# Shaping a minibinder for RNA pyrophosphohydrolase

This site on RNA pyrophosphohydrolase poses a problem of mixed chemistry. Glutamates cluster along a helix, while basic side chains, aromatic rings and exposed backbone lie nearby. A binder has to cover the nonpolar surfaces and still offer partners to the polar groups it takes out of water.

Target sequence: MTQVLYGPRLGKEGELRVGCSAVIFDQAREKVLLTQRADNGHWCLPGGHMESGESAAEACEREVLEETGLKVRAKRLLGVYSNPDQLVIYKDGNKAFFVVLNFEAEVLEGEVGLSEETTAFGWFTPDEMDTMPIHANHTLRVRDALREDSPVMR

Starting binder, 91 residues: GKEEELKRLEEEVKELYRESKELLSKVESPKDEEAKRRFKEKFEKMVDILRKAMDLGMDGKELRELILQYFEVRKIFFSKYPQEYADQEFA

Structure prediction before any mutation:
């Protein structure tokens, strides 16, 4: 099972990788779009691994489209997340140290109501997120989106 | 025209959906890298087609049906290859 470990400079054990995530608010700016893993029910911000040959904004937009079917535009950088104490260990034993670029994005196309009838994603307030099975890094990124002093350096 | 192109896109997604379900139904191990590669190629095409359909203004009801088919095969894929979730959750 893939694990996230924390320890002093443990990230030096991993291969450096770049990831992205997207904070997408509804029109009222009250709820955030999350996707759900089908295998364990955990909720996540849209996002994933940045691939060679795309910009970070393009990676963010692609991941949202792939995970939700929504076309979005990355509007602004919310923060860079590069905790040197964090290490991802995959099931096969491979290790990664991620630098994540978190973006605020807005929906350009796609029916907002489509998300309510699928098990793939939903809209939740930040307070609702505190009671959901969601990794703490994702709730932090949403809270950072509400800060007045973006982008944050973490 | 535009209507004929939208109909072609819809038919193409439905064919990719059927092909993807058949391909994934034969996967017996998360270590089947060839099947994973073949599915990802089809999945990328589905995403491209959904983007084009949105750009051309496909009706919301029709678009929703295609999106549901796409999410169904995505769900099946992750049931066969659960390690593929890791970068979304833990990056």
């Amino acid at each position: 099972m893939t694990q996230v470990l924390y320890g002093p400079r443990l990230g030096k054990e991993g291969e450096l990788r770049v990831g992205c995530s997207a904070v997408i608010f509804d029109q009222a700016r009250e709820k955030v779009l999350l996707t759900q893993r089908a295998d364990n029910g955990h909720w996540c911000l849209p996002g994933g691994h940045m691939e060679s040959g795309e910009s970070a904004a393009e990676a963010c937009e692609r991941e949202v489209l792939e995970e939700t079917g929504l076309k979005v535009r990355a509007k602004r950088l919310l923060g860079v997340y590069s905790n040197p104490d964090q290490l991802v260990i995959y099931k096969d034993g491979n290790k990664a140290f991620f630098v994540v670029l978190n973006f605020e994005a807005e929906v350009l196309e796609g029916e907002v109501g489509l998300s309510e009838e699928t098990t793939a994603f939903g809209w939740f307030t930040p307070d609702e997120m505190d009671t959901m099975p969601i990794h703490a890094n994702h709730t932090l990124r949403v809270r950072d989106a509400l800060r007045e002093d973006s982008p944050v350096m973490r | 025209g535009k209507e004929e192109e939208l109909k072609r896109l819809e038919e193409e997604v439905k064919e990719l959906y059927r092909e993807s379900k058949e391909l994934l139904s034969k996967v017996e191990s998360p270590k089947d890298e060839e099947a994973k590669r073949r599915f990802k190629e089809k999945f990328e095409k589905m995403v491209d087609i959904l983007r084009k359909a949105m750009d051309l203004g496909m009706d919301g009801k029709e678009l929703r049906e295609l999106i549901l088919q796409y999410f169904e095969v995505r769900k099946i894929f992750f049931s066969k290859y659960p390690q593929e979730y890791a970068d979304q959750e833990f990056a």

Every structure and outcome here is computed, and none comes from a binding experiment. Each candidate is made from the best design so far, called the reference, and compared with it. Replacements always refer to the binder.

## Helix 3 and the acidic patch

What does R74->Y + D87->E do to the starting design?

Prediction: A loss. In the reference, binder R74 on helix 3 rests against target E67, and binder D87 on helix 4 hydrogen-bonds to target Y90. The candidate cannot be placed reliably, so its contacts are unknown. Removing a positive charge beside glutamates may hurt, as may lengthening the aspartate, but the effects cannot be separated.

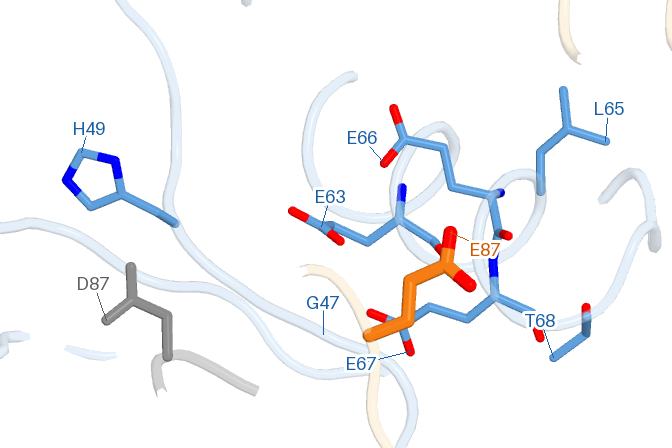
D87->E overlaid on the reference pose near target H49, E63 and E67, with the old side chain gray, the new one orange and target residues blue. In every panel, a dashed line is a polar contact in that particular model; only those that persist from model to model count as bonds in the text.

How does F71->P, about a turn earlier on helix 3, fare?

Prediction: It brings a loss. Binder F71 lies against target E67 and T68, and with proline there is no trustworthy arrangement to inspect. Proline lacks both the broad aromatic ring and the backbone NH that a helix uses, so packing and helix shape may both suffer.

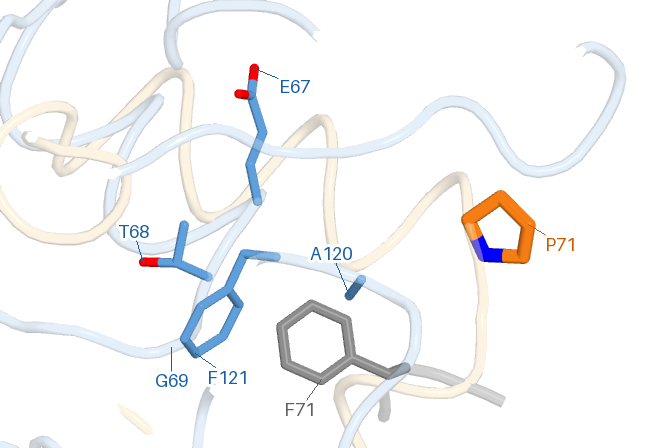
F71->P overlaid on the reference pose, beside target E67, T68 and G69.

## Along helix 2

What follows from R51->S?

Prediction: A large gain, and this candidate becomes the reference. Binder R51 leans on target L65, whereas serine hydrogen-bonds to target K71 through both side chain and backbone. Binder L50 takes up the contact with target L65. A small neutral hydroxyl plausibly suits the neighbourhood of a lysine better than a long positive side chain does. Contacts also change as far away as helix 4, so the benefit may not be purely local.

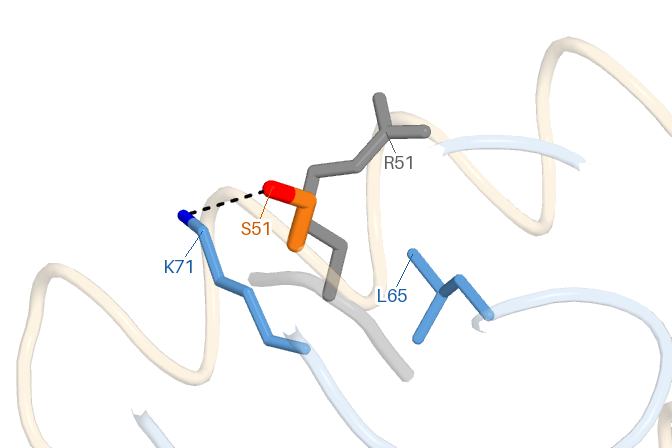
R51->S with target L65 and K71.

What happens when F43->K exchanges a ring for a positive charge?

Prediction: The result is a loss. Binder F43 touches target E66. Lysine keeps that contact and adds a salt bridge, but also sits close to positive target R62. Elsewhere, the backbone hydrogen bond from binder S51 to target K71 disappears. Repulsion and rearrangement may together outweigh the new bridge.

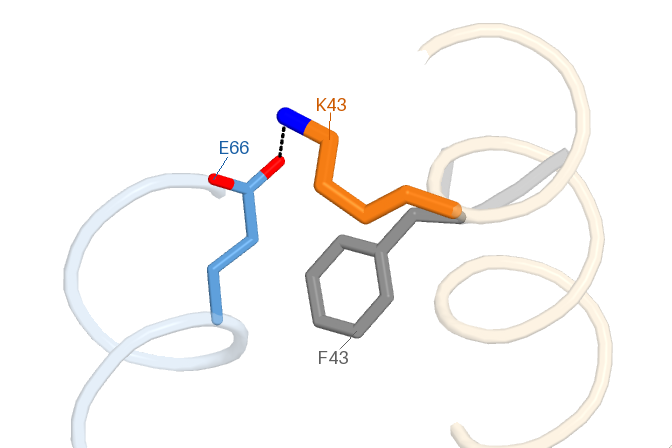
F43->K beside target E66.

And E44->H, one position along?

Prediction: A large loss. Binder E44 has no lasting contact with the target, while histidine hydrogen-bonds to target E66. The contacts do not explain this outcome, a reminder that an added hydrogen bond need not improve a design.

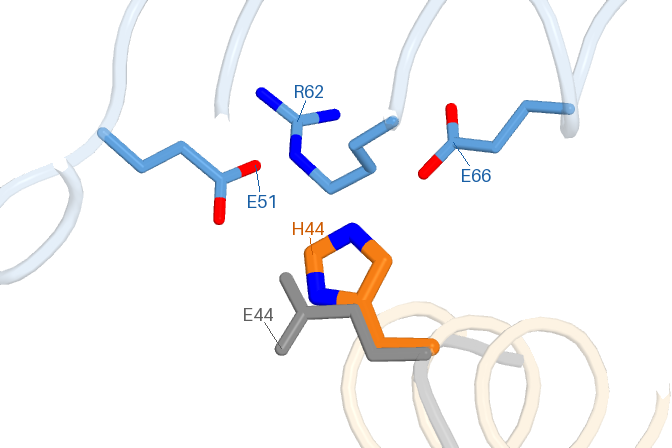
E44->H near target E51, R62 and E66.

## Helix 4 and the end of the chain

How does the design respond to Y85->K?

Prediction: With a loss. Binder Y85 covers the target loop at A38 and D39, but lysine only grazes target Q36 and R37. A flexible chain probably fits this loop less well than a flat ring, and its charge is a poor match for the arginine.

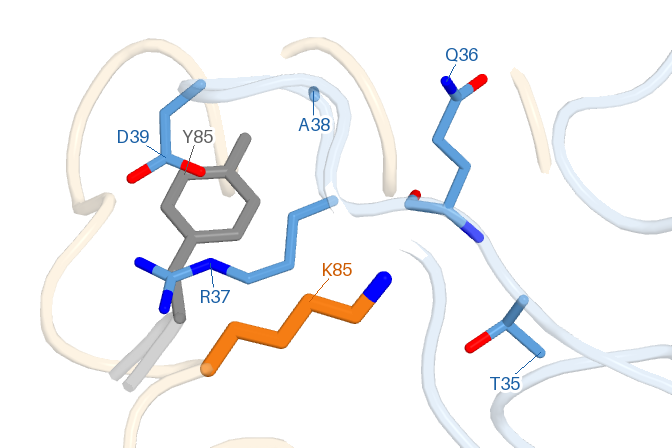
Y85->K beside the target stretch from T35 to D39.

What comes of F90->Q + A91->L at the binder's tip?

Prediction: The pair produces a large loss. Binder F90 nestles against target T2, V4 and H135, and glutamine keeps T2 and V4 but lets go of the histidine. Leucine retains the alanine's contacts with target G48 and F98, reaches target H49, and makes a backbone hydrogen bond to target R141. Lost aromatic packing, extra bulk at the tip, or both could be responsible.

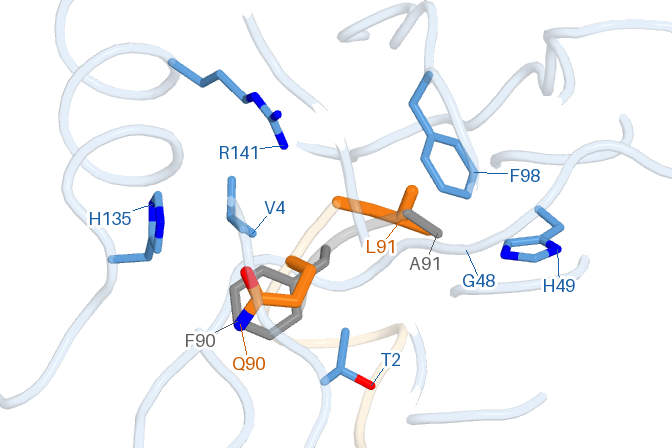
F90->Q + A91->L among target T2, V4, H49, F98 and H135.

## The helical face and the tip

What does the combination F43->K + Y70->L give?

Prediction: A gain, and both replacements enter the reference. As before, binder K43 adds a salt bridge with target E66 while lying near target R62. Binder Y70 had packed against target E66 and hydrogen-bonded to the backbone of target L65 and G69, whereas leucine merely brushes target L65 and E66. Meanwhile, binder K40 forms a salt bridge with target E51, and binder I67 meets target G69.

Since F43->K alone is a predicted loss against the same reference, Y70->L makes the difference in this pairing. The smaller side chain may let the helices settle differently, though its effect without the lysine is untested.

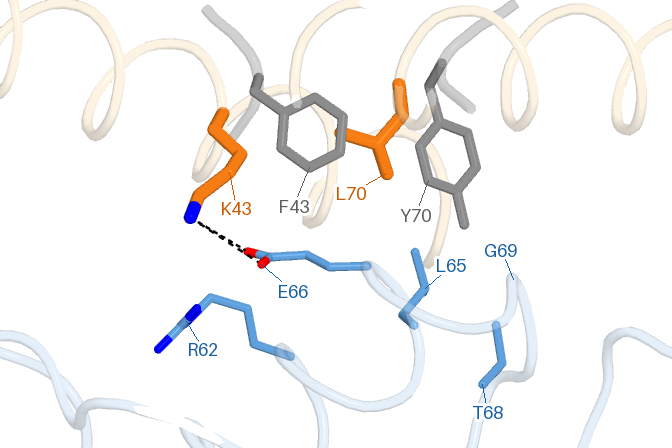
F43->K + Y70->L with target R62, L65, E66 and G69.

What is the effect of A91->W on the last residue of the chain?

Prediction: A large loss follows. Binder A91 touches target F98, and its backbone hydrogen-bonds to target R141. Tryptophan keeps these contacts and spreads over target G19, G48, H49 and V100. However, the binder shifts, losing the packing of its K40 against target E51 and of its Y85 against target R37. The ring seems to find room at the expense of the wider interface.

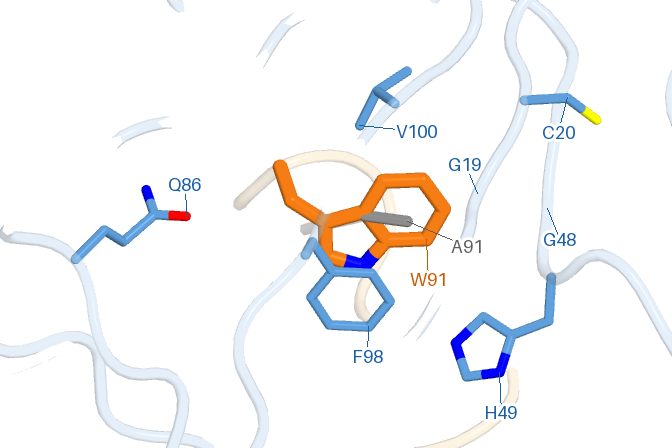
A91->W among target G19, G48, H49, F98 and V100.

Where does R74->H, back on helix 3, lead?

Prediction: To a large loss. In this reference, binder R74 lies across target E66 and E67, forming a salt bridge with E66 and hydrogen-bonding to its backbone. The candidate's position is too uncertain to read. Histidine is shorter and mostly neutral, so it probably cannot serve this acidic patch as arginine does.

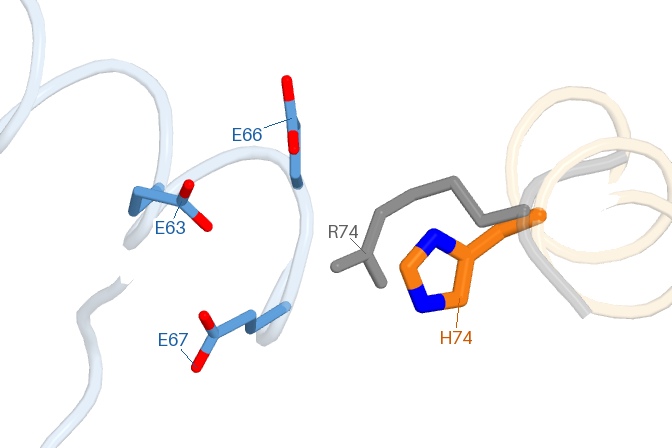
R74->H overlaid on the reference pose, near target E63, E66 and E67.

## Charged residues around the site

How does Q83->R on helix 4 compare with the reference?

Prediction: It yields a gain and is carried forward. Binder Q83 rests on target Y90 and hydrogen-bonds to target D92. Arginine stays against that tyrosine, forms a salt bridge with the aspartate and extends to target N94. Its length and charge appear to complement this loop while preserving the existing packing.

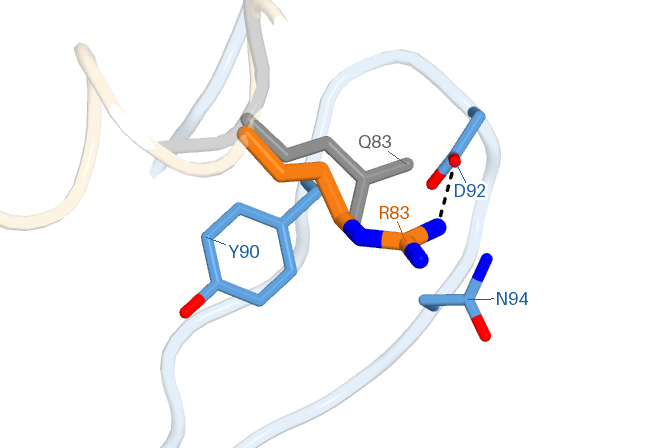
Q83->R with target Y90, D92 and N94.

What about D55->F on helix 2?

Prediction: This is a large loss. Binder D55 forms a salt bridge with target K71, although negative target E109 is close by. The phenylalanine candidate has no dependable placement. Pairing with the lysine probably matters more than escaping the glutamate, and a nonpolar ring offers little to either charge.

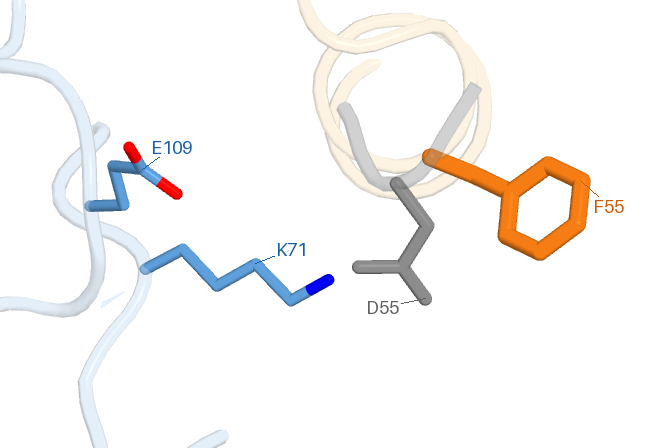
D55->F near target K71 and E109.

What results from R74->Y + E89->N?

Prediction: A large loss, with the new contacts left uncertain. Binder R74 pairs with target E66. Binder E89 forms a salt bridge with target R37, hydrogen-bonds to target N40 and H42, and touches target C44. Each replacement removes a charge that complements its surroundings, so either or both could account for the result.

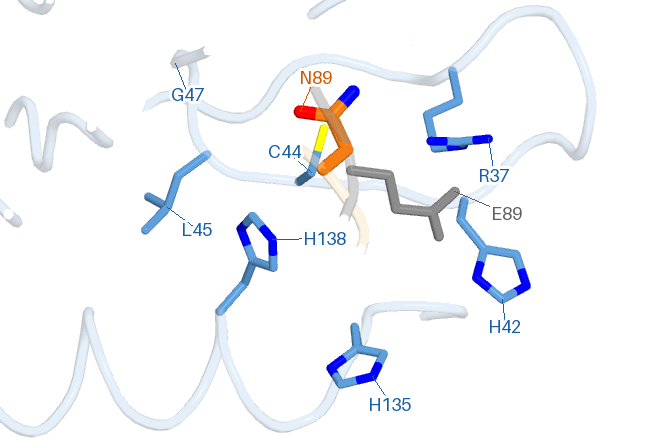
E89->N near target R37, H42, C44 and H138.

## The surroundings of helix 4

What does an acidic side chain do in Y85->E?

Prediction: It causes a large loss. Binder Y85 now lies against target R37 and D39, with hydrogen bonds to target R37 and the backbone of target A38. Glutamate makes only glancing contact with the arginine despite its opposite charge. Since lysine also gives a predicted loss here, the tyrosine's shape seems more useful than either charge.

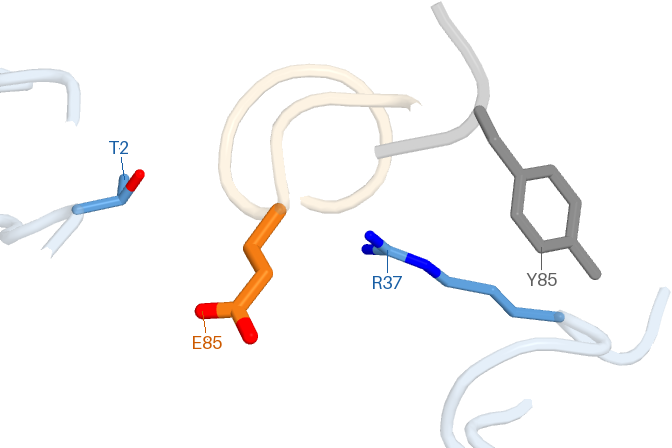
Y85->E near target T2 and R37, with the reference binder overlaid on the candidate's pose.

How do the neighbours Q88->R + E89->I work out?

Prediction: Together they give a large loss. Binder Q88 touches target E67, and arginine adds a salt bridge there. Isoleucine still meets target R37 and keeps the backbone hydrogen bond to target H138, but gives up the glutamate's salt bridge and its hydrogen bonds to target N40 and H42. The new bridge may not repay that lost network, although neither replacement is tested alone.

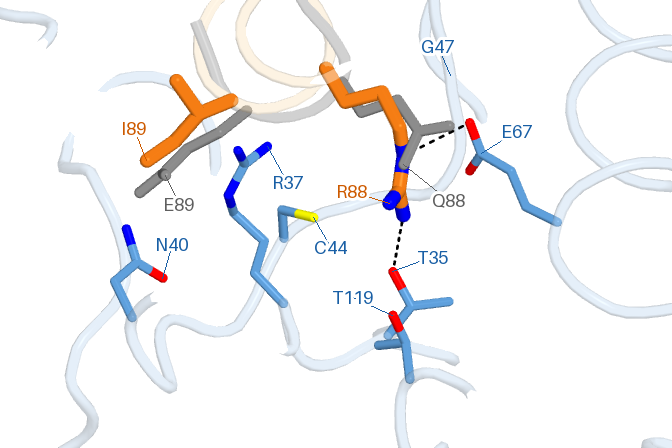
Q88->R + E89->I among target R37, N40, C44 and E67.

What is the outcome of A86->F + Q88->E?

Prediction: A large loss. Binder A86 sits against target T2 and Y90, and binder Q88 against target E67. No convincing complex emerges for the candidate. The ring may crowd the space that alanine fills, and the new glutamate may repel the target's, but both explanations are inferences.

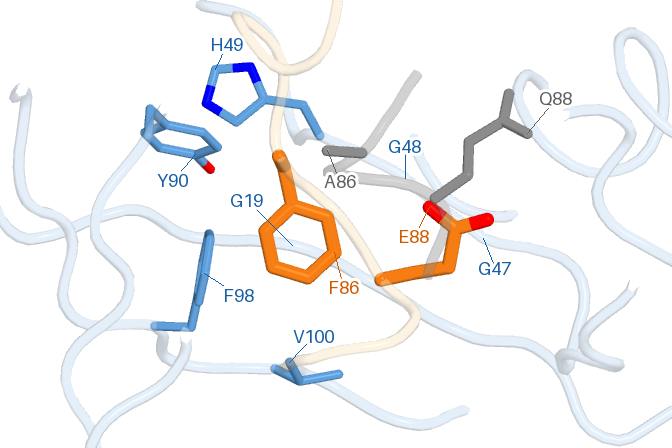
A86->F + Q88->E near target G47, H49, Y90 and F98.

What changes with K75->L + Q88->Y?

Prediction: The candidate shows a large loss. Binder position 75, on helix 3, makes no persistent target contact with either side chain. Tyrosine at 88 leaves target E67 for target S21, G47, G48 and H138, and hydrogen-bonds to the backbone of target L45 and P46. Elsewhere, binder K40 loses its hydrogen bond to target H49, as does binder R74 to the backbone of target E66. Fitting the ring may disturb these distant contacts, though a role for the leucine cannot be excluded.

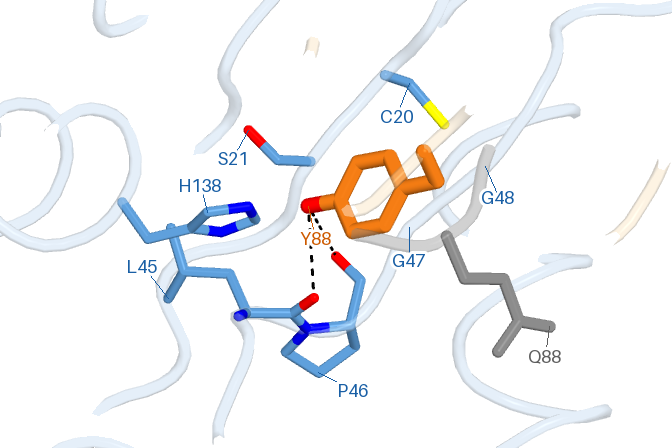
Q88->Y among target S21, L45, P46, G47, G48 and H138.

## The interface as a whole

The best design overall carries F43->K + R51->S + Y70->L + Q83->R. It shows a large predicted gain over the start, and its interface is modelled with confidence.

Final sequence: GKEEELKRLEEEVKELYRESKELLSKVESPKDEEAKRRFKEKKEKMVDILSKAMDLGMDGKELRELILQLFEVRKIFFSKYPREYADQEFA

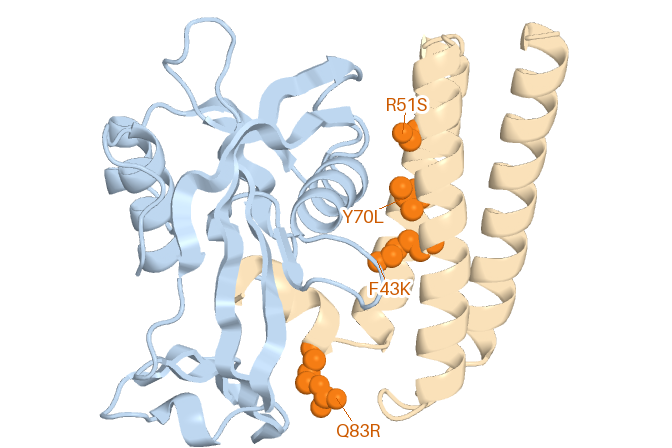
The final complex, with the target pale blue, the binder pale orange and the side chains that differ from the start as orange spheres.

On helices 2 and 3, the predictions favor a small hydrogen-bonding residue at binder position 51 and an acid at 55, both facing target K71. They favor arginine at 74 beside target E66 and E67, with binder F71 packing nearby. Binder I67 and L68 cover target L114, and binder K40 pairs with target E51, though these positions are not varied. Lysine at 43 is favored together with leucine at 70, but not alone.

On helix 4 and the tip, the predictions favor a long positive side chain at 83 for target D92 and tyrosine at 85 against target R37 to D39. Paired replacements suggest, less directly, keeping binder A86 small, D87 as aspartate, Q88 neutral and modest in size, E89 acidic for target R37, and F90 aromatic. The things to avoid are proline at binder position 71, histidine at 44, a charge at 85 and bulk at 91. For this target, extra local contacts are not enough for a predicted gain, and each replacement has to be judged by what happens across the whole interface.